The target is a DNA-binding PadR family transcriptional regulator from Streptosporangiales.

Target sequence: MTDQMLSVLSVLLVCAGSEKGRYGQAIAAATALRTGTVYPILIRFERAGWVTSRWEERDDPSESRDSGALRKYYKLTPEGRERARDALTRREEELAKAVSSLRLVLPPGSVLGQ

Starting nanobody, numbered sequentially along the chain: EVQLVESGGGLVQAGGSLRLFCAASGFELFAIVMAWLRQAPGKRREWVALISYLGSTVYADSVKDRFTISRDNAKNTVSLQMNSLKPEDTAIYFCARVRSFGIALWGQGTQVTVSS

Folding the sequences together gives this model.
């Protein structure tokens, strides 16, 4: 799983208590990813059953938008929440290993994290 | 505009404490892995502390139990509390956004000088 996919899962997991979920441009803003990156990730997660989507309801108090252009909101399914926590936990374990390796691998002349 | 800005550096006597701050704009800190690195005069940049997506922390052995990394999601800041400072902690300190074990973005740095 890529860092971009993990960032999207992290936003969705933080927002799991929100009744509305998050629409795609809000996820892109929170992750600093382009929408062209975020939407394929959301489609993949929806296809896997980790994410569901719903259209904004007509009487939503957010009305800066035209009446014909509803937002699509995304949220984690129960399985998706479990999978997101597992994936983020595995990533934390990988980071701990990589930090140890970086310390062992950073001799003079080595460049890491440019 | 996506950027990181460090602050809180300065001159402090050995045994003292200092708290560094890193403010992020253009993205949310809880969605990413953040780290503090430092570079002493004439030395390579070295890893200091890391905070992950779920708030787990990892420290370099040289700073363990003296330094504490934390994140304030409401203020969109990461901080580094530095206690029991030693002259060898003298360095420019950088906060950084970590991706795939590389640095995707970092700030301009803040100088910490520890005198004996």
């Amino acid at each position: 799983m890529t860092d971009q996919m993990l960032s999207v899962l992290s936003v969705l997991l933080v927002c799991a208590g929100s009744e509305k979920g998050r629409y795609g441009q809000a996820i892109a803003a929170a992750t600093a990813l382009r929408t062209g990156t975020v939407y394929p990730i959301l489609i993949r997660f929806e296809r896997a059953g980790w994410v569901t989507s719903r259209w904004e309801e007509r009487d939503d108090p957010s009305e800066s938008r035209d009446s014909g252009a509803l937002r699509k909101y995304y949220k984690l399914t129960p399985e998706g929440r479990e999978r997101a926590r597992d994936a983020l936990t595995r990533r934390e374990e990988e980071l701990a290993k990589a930090v140890s390796s970086l310390r062992l691998v950073l001799p003079p002349g080595s460049v890491l994290g440019q | 505009e996506v950027q990181l800005v460090e602050s809180g550096g300065g001159l402090v006597q050995a045994g003292g404490s200092l708290r560094l701050f890193c403010a992020a704009s253009g993205f949310e800190l809880f969605a990413i892995v953040m780290a503090w690195l430092r570079q002493a005069p004439g030395k390579r940049r070295e890893w200091v502390a890391l905070i992950s997506y779920l708030g787990s922390t990892v420290y370099a052995d040289s700073v363990k139990d003296r330094f504490t990394i934390s994140r304030d999601n409401a203020k969109n800041t990461v901080s580094l509390q530095m206690n029991s400072l030693k002259p060898e902690d003298t360095a420019i300190y950088f906060c950084a956004r970590v991706r795939s074990f590389g640095i995707a973005l970092w700030g301009q740095g803040t100088q910490v000088t520890v005198s004996s």

All structures and effects on binding described here are computed estimates that have not been tested by experiment.

Tyr53, in the binder's CDR2, packs against target Leu6, Leu88 and Arg91. What does Y53L do?

Prediction: It is expected to hurt, and the complex can no longer be modeled reliably. Leucine may be too small to fill the ring's place.

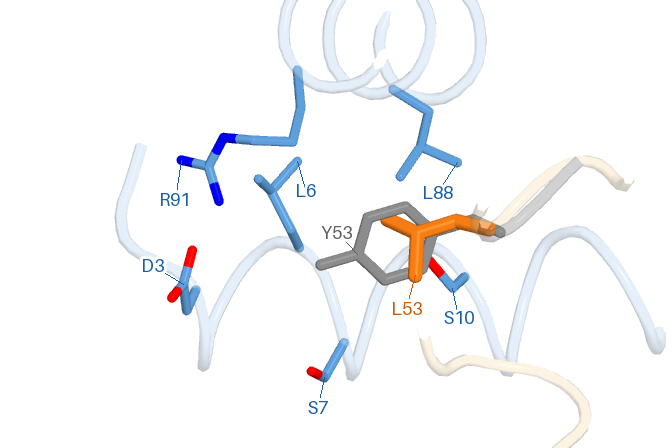
Y53L near target Leu6, Leu88 and Arg91, with the old side chain gray, the new one orange and target residues blue. Only one of the repeated predictions is pictured each time, with dashes for its possible hydrogen bonds; some don't hold up in repeat predictions, and the text doesn't count them.

How does Y53F fare at the same position, facing target Leu6, Leu88 and Arg91?

Prediction: The predicted effect is negative, with no dependable binding pose. Phenylalanine lacks only the hydroxyl, so that group may matter, although the starting contacts do not show why.

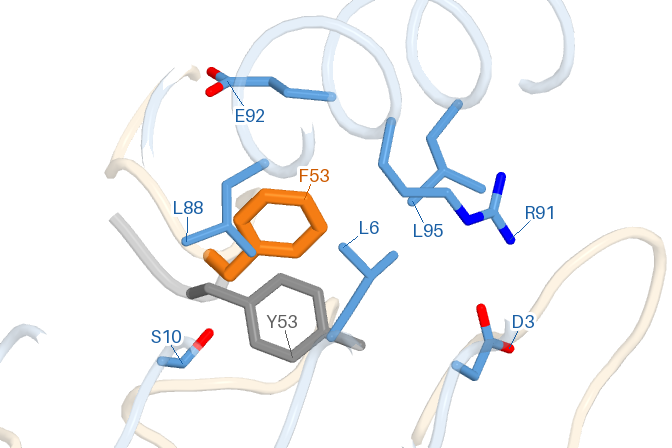
Y53F among target Leu6, Leu88, Arg91 and Glu92.

Binder Ser56, in CDR2, lies against target Glu92 and hydrogen bonds to it. What follows from S56D?

Prediction: Predicted affinity decreases and the pose becomes uncertain. Aspartate would replace a hydrogen bond donor with a negative charge, probably repelling the glutamate.

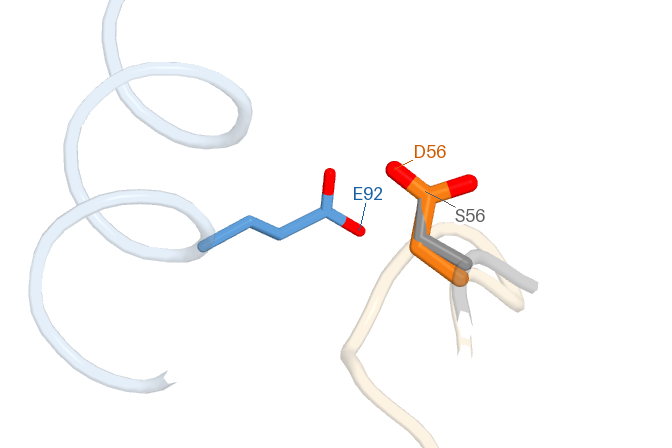
S56D beside target Glu92.

Gly102, in the binder's CDR3, has no consistent contact with the target. What is the effect of G102Q?

Prediction: It is expected to enhance affinity, and this variant becomes the baseline. Gln102 only grazes target Val105, while binder Tyr53 gains a backbone hydrogen bond to target Glu92. The benefit may be indirect, perhaps from restraining a flexible loop.

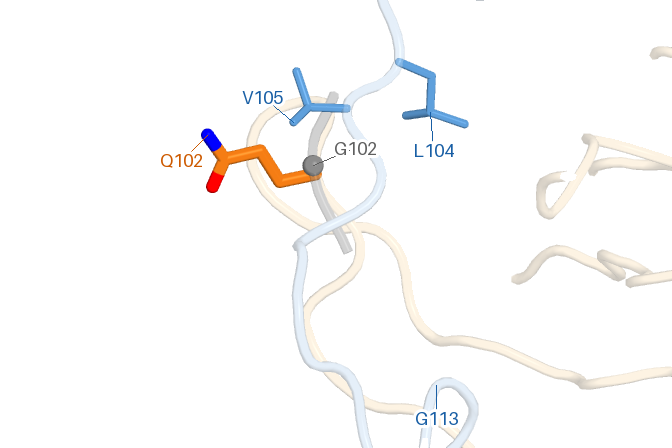
G102Q near target Leu104, Val105 and Gly113.

In CDR3, binder Phe101 packs against target Glu94, Leu95 and Ala98 and forms a main-chain hydrogen bond with Val105. How does F101W compare?

Prediction: It is predicted to be neutral, so phenylalanine stays. Tryptophan keeps the packing and also reaches target Arg91 and Leu104, while binder Ala31 meets target Thr31. The bond to Val105 disappears, possibly offsetting these gains.

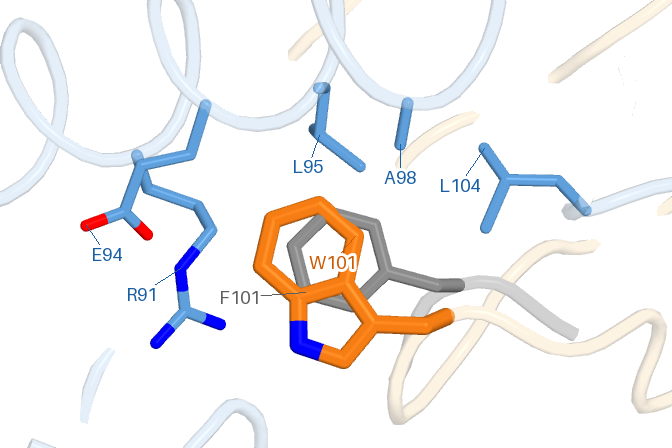
F101W with target Arg91, Glu94, Leu95, Ala98 and Leu104.

Binder Arg99, also in CDR3, rests against target Asp3. What happens with R99Y?

Prediction: Predicted affinity is about the same, and the baseline stands. Tyrosine packs against target Asp3 and Gln4 and hydrogen bonds to Gln4. A positive charge seems dispensable here, despite the acidic neighbor.

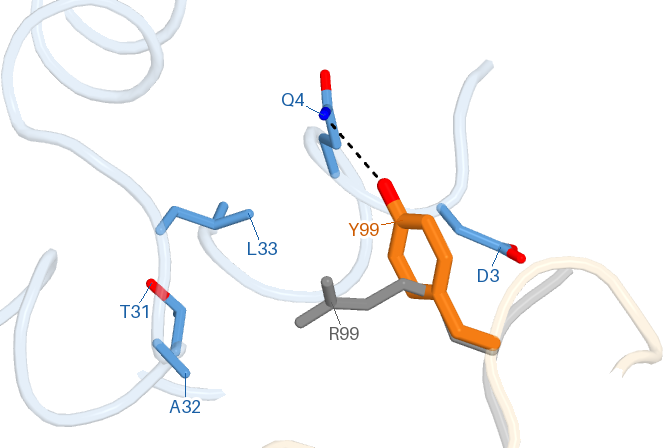
R99Y near target Asp3 and Gln4.

Phe27, in the binder's CDR1, brushes target Ala29, Ala30 and Ala32. What does F27M do?

Prediction: Little change in affinity is expected, and it is not adopted. Methionine packs on target Ala32, suggesting that a flexible hydrophobic chain serves as well as a ring. Elsewhere, binder Trp47 shifts from target Leu104 to Leu102, binder Phe101 meets target Arg91, and binder Ser56 loses its hydrogen bond to target Glu92.

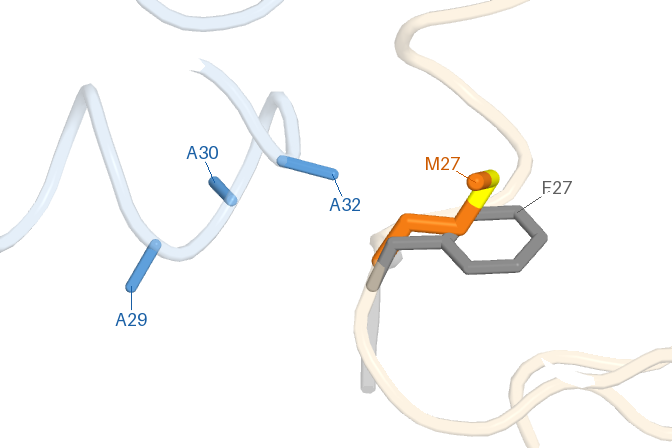
F27M beside target Ala29, Ala30 and Ala32.

Binder Ala31, in CDR1, lightly contacts target Ser10, and binder Arg99 rests on target Asp3. How do A31P and R99H fare together?

Prediction: The predicted effect is strongly negative, leaving no reliable pose. Proline removes a backbone hydrogen bond donor and could distort CDR1, but its effect cannot be separated from the histidine's.

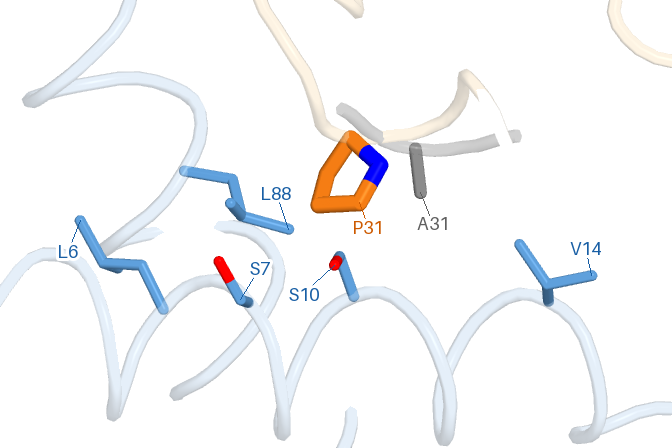
A31P near target Ser7, Ser10 and Val14.

Binder Phe27 skims target Ala29, Ala30 and Ala32, while binder Ser52, in CDR2, lies against target Glu92. What results from F27S with S52N?

Prediction: Predicted affinity decreases sharply, and the binder's placement is uncertain. Serine gives up hydrophobic bulk that may support CDR1, and asparagine may crowd Glu92. Either could be responsible.

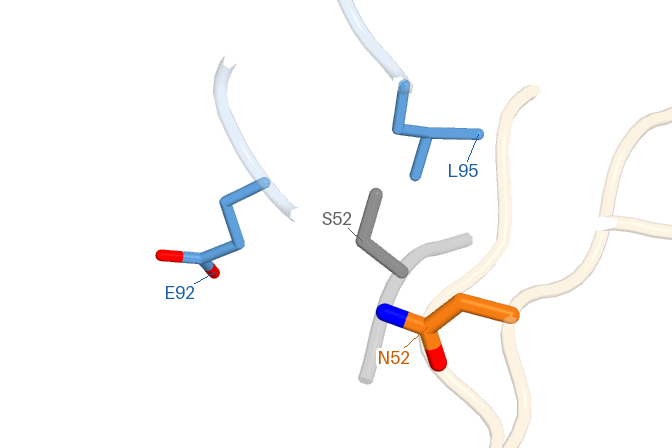
S52N near target Glu92 and Leu95.

In the baseline, binder Tyr53 packs against target Leu88 and Arg91, with its backbone bonded to Glu92. What about Y53D?

Prediction: It is predicted to be highly deleterious, with no trustworthy pose. Although aspartate might pair with Arg91, it removes the ring and would put negative charge near leucines and the acidic Asp3 and Glu92 of the target. Together with the leucine and phenylalanine variants, this suggests that both ring and hydroxyl matter.

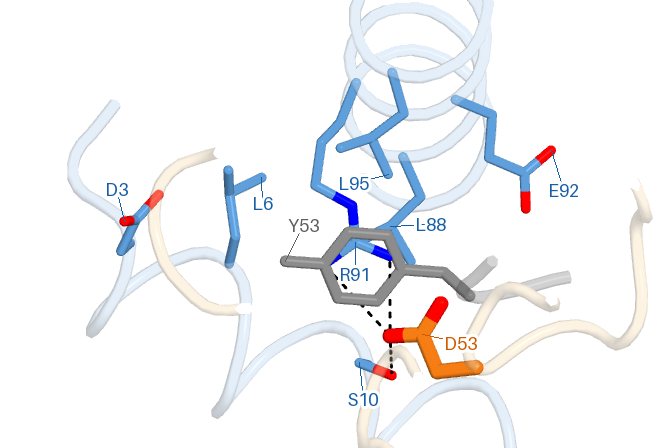
Y53D among target Asp3, Leu88, Arg91 and Glu92.

In CDR1, binder Phe30 covers target Val11 and Val14, and binder Ala31 just reaches target Ser10. What is the effect of F30L with A31V?

Prediction: The pair is expected to reduce affinity. Leu30 retains only Val14, while Val31 packs on target Ser10 and Val11 and makes a backbone hydrogen bond to Ser10. These additions may not compensate for the missing ring, though neither substitution is isolated.

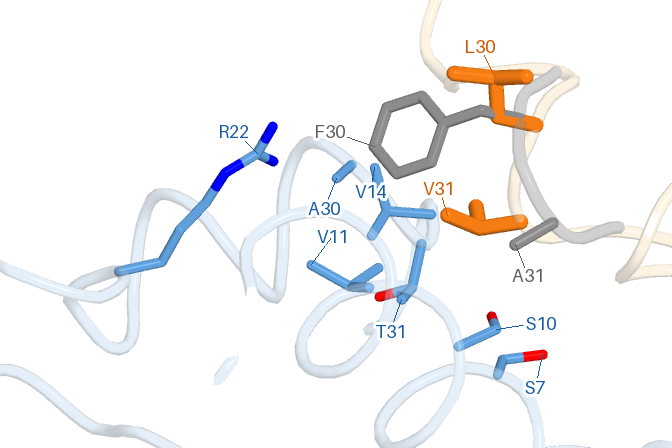
F30L and A31V near target Ser10, Val11 and Val14.

What happens when binder Phe30, packed on target Val11 and Val14, is changed alone by F30D?

Prediction: This is expected to hurt. Aspartate touches Val14 but loses Val11, as leucine did. The two valines probably favor a large nonpolar partner over a short, charged one.

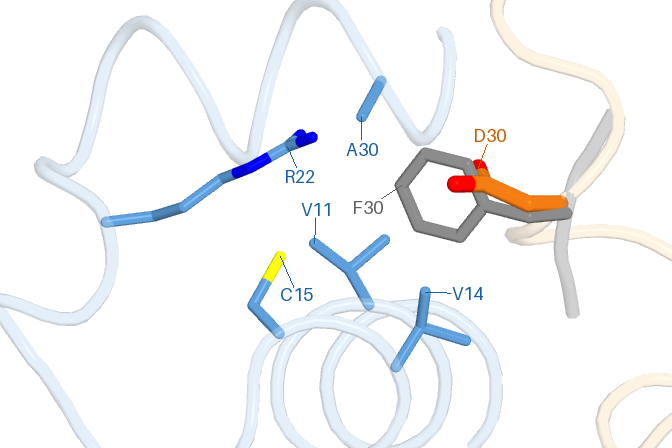
F30D beside target Val11 and Val14.

In CDR2, binder Leu50 makes slight contact with target Val99, and binder Tyr53 engages target Leu88, Arg91 and Glu92. How does L50R combined with Y53L fare?

Prediction: A large decrease in affinity is predicted, and no convincing pose emerges. Y53L was already unfavorable in the starting design. Arginine near a hydrophobic surface may add to the penalty, but it is not tested alone.

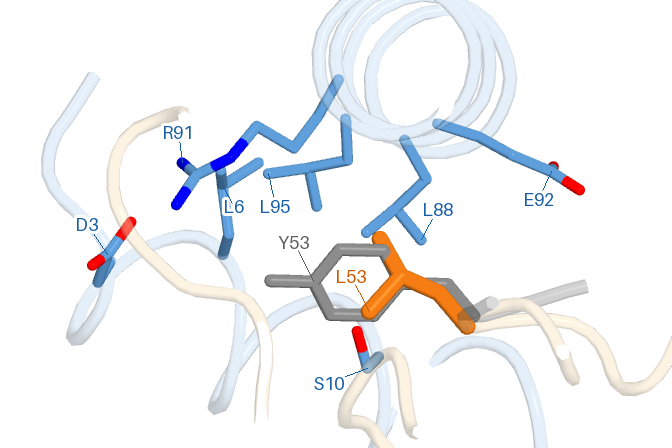
Y53L with target Leu6, Leu88, Arg91 and Glu92.

With binder Ala31 grazing target Ser10 and binder Arg99 against target Asp3, what do A31N and R99H do together?

Prediction: They are expected to hurt severely, and the pose is unresolved. Asparagine may fit poorly against the target helix. However, this variant shares R99H with the proline variant, so histidine could explain both results.

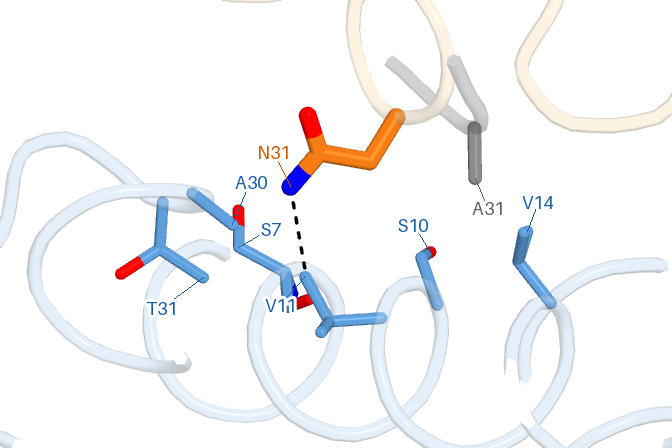
A31N near target Ser7, Ser10 and Val11.

Binder Ser52 packs against target Glu92. What follows from S52G?

Prediction: Predicted affinity increases, making this the new baseline. Glycine has only marginal contact with Glu92, so added packing is not the explanation. Removing the side chain may give the glutamate room or let CDR2 bend more favorably, which would also fit the poor result of the pair containing S52N.

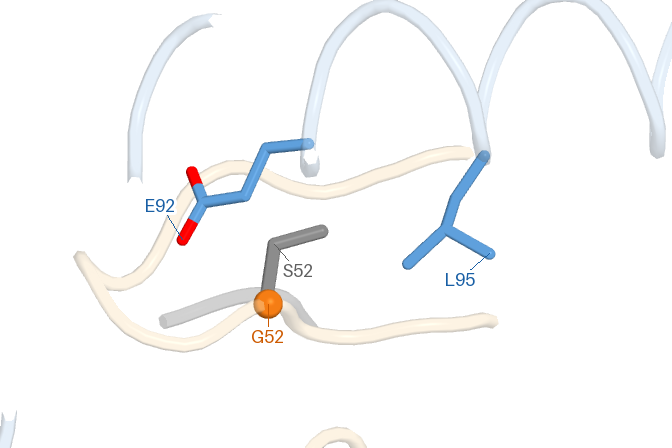
S52G near target Glu92 and Leu95.

Binder Arg99 still rests on target Asp3. How does R99S compare?

Prediction: The predicted effect is neutral, and arginine is retained. Serine hydrogen bonds to Asp3, while binder Arg44 comes close to the like-charged target Arg103. Position 99 appears to accept quite different side chains that can hydrogen bond.

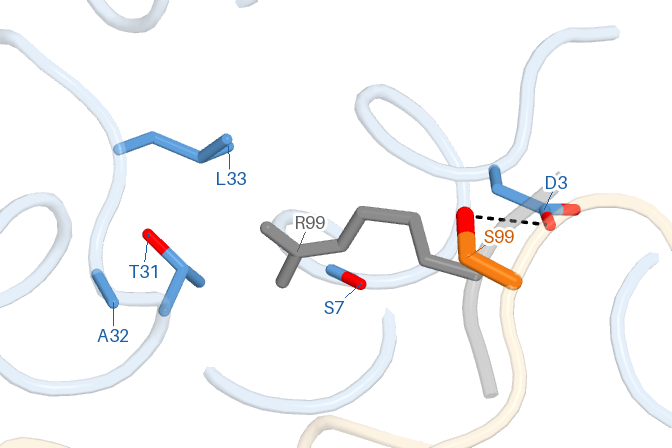
R99S near target Asp3 and Ser7.

Binder Val58, in CDR2, packs on target Ala96, and the backbone of binder Ser100, in CDR3, hydrogen bonds to target Asp3. What is the effect of V58N with S100N?

Prediction: The pair is predicted to be beneficial, and both substitutions enter the baseline. Asn58 still touches Ala96, while Asn100 keeps the backbone bond and adds one from its side chain to the main chain of Asp3. Binder Tyr53 now hydrogen bonds to target Asp3 and packs on Arg91, and the backbone of binder Gly55 bonds to target Glu92. This richer polar network may explain the gain, but neither substitution can be credited alone.

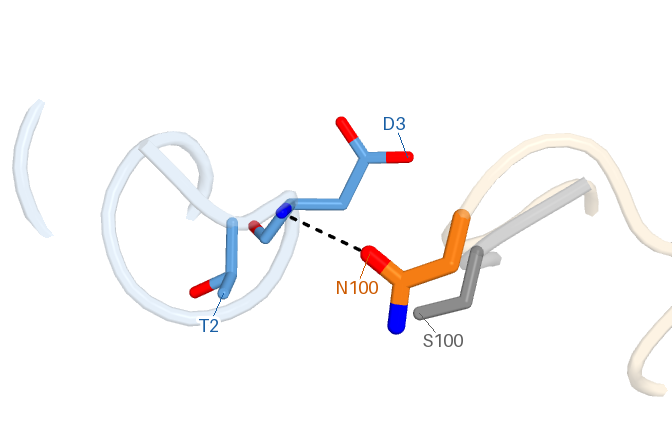
S100N beside target Thr2 and Asp3.

Binder Ile32, in CDR1, brushes target Ser7 and Thr31. What does I32A do?

Prediction: It is expected to help and is carried forward. The alanine has no persistent target contact, but hydrogen bonds appear from the backbone of binder Ser56 to target Glu92, from binder Arg97 to the backbone of target Thr31, and from binder Asn100 to target Gln4. Binder Ala31, Arg45 and Trp106 lose packing on target Thr31, Leu106 and Pro107, respectively. Less bulk may let the loops settle into better hydrogen bonding positions.

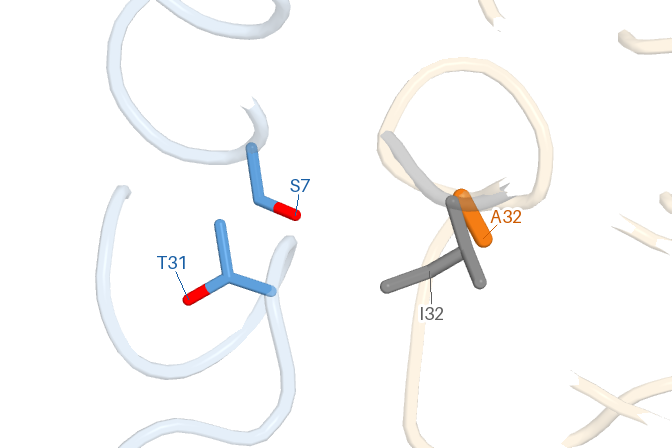
I32A near target Ser7 and Thr31.

Binder Val98, in CDR3, has only a glancing contact with target Asp3. What happens with V98I?

Prediction: No appreciable change in affinity is predicted, so valine stays. Isoleucine touches Asp3 just as lightly, and its extra carbon probably finds little target surface to cover.

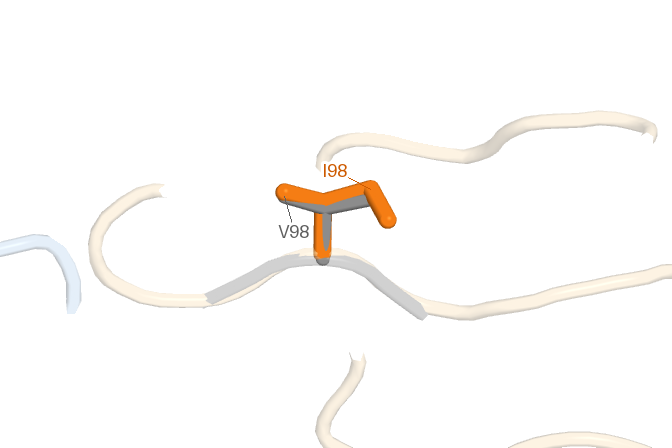
V98I, with no target residue close enough to be drawn.

The best design overall carries I32A, S52G, V58N, S100N and G102Q. Its predicted binding is far better than that of the starting nanobody, and its interface is modeled with confidence.

Final sequence: EVQLVESGGGLVQAGGSLRLFCAASGFELFAAVMAWLRQAPGKRREWVALIGYLGSTNYADSVKDRFTISRDNAKNTVSLQMNSLKPEDTAIYFCARVRNFQIALWGQGTQVTVSS

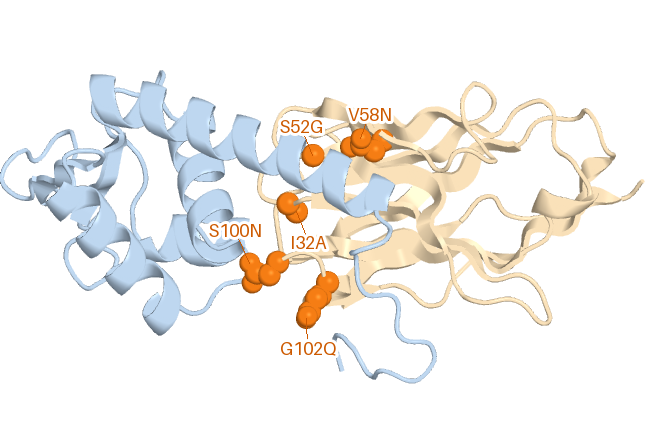
The final complex, with the target pale blue, the binder pale orange and the side chains that differ from the start shown as orange spheres.

For this target, the predictions favor large aromatic side chains on hydrophobic helical surfaces. Binder position 53 needs tyrosine, whose ring lies against target Leu6, Leu88 and Arg91 and whose hydroxyl bonds to Asp3 in the final model. Phe30 suits target Val11 and Val14, and phenylalanine or tryptophan at binder position 101 covers target Leu95 and Ala98. Framework residues Leu37, Trp47 and Trp106 add packing on the target's leucine-rich tail.

The target's acidic residues appear to want neutral hydrogen bond donors. Glu92 is held by the backbone of binder residues 53 to 56 and the Ser56 hydroxyl, while Asp3 and Gln4 pair with binder Asn100, which was favored together with Asn58. The models also prefer small residues at binder positions 32 and 52, and glutamine over glycine at 102. Positions 27, 98 and 99 allow some variation with no predicted gain.

The predictions argue against replacing binder Tyr53, shrinking Phe30, or placing aspartate at position 56 beside target Glu92. Changes to binder Ala31, along with F27S, S52N, L50R and R99H, also warrant caution, although they were seen only in unfavorable pairs.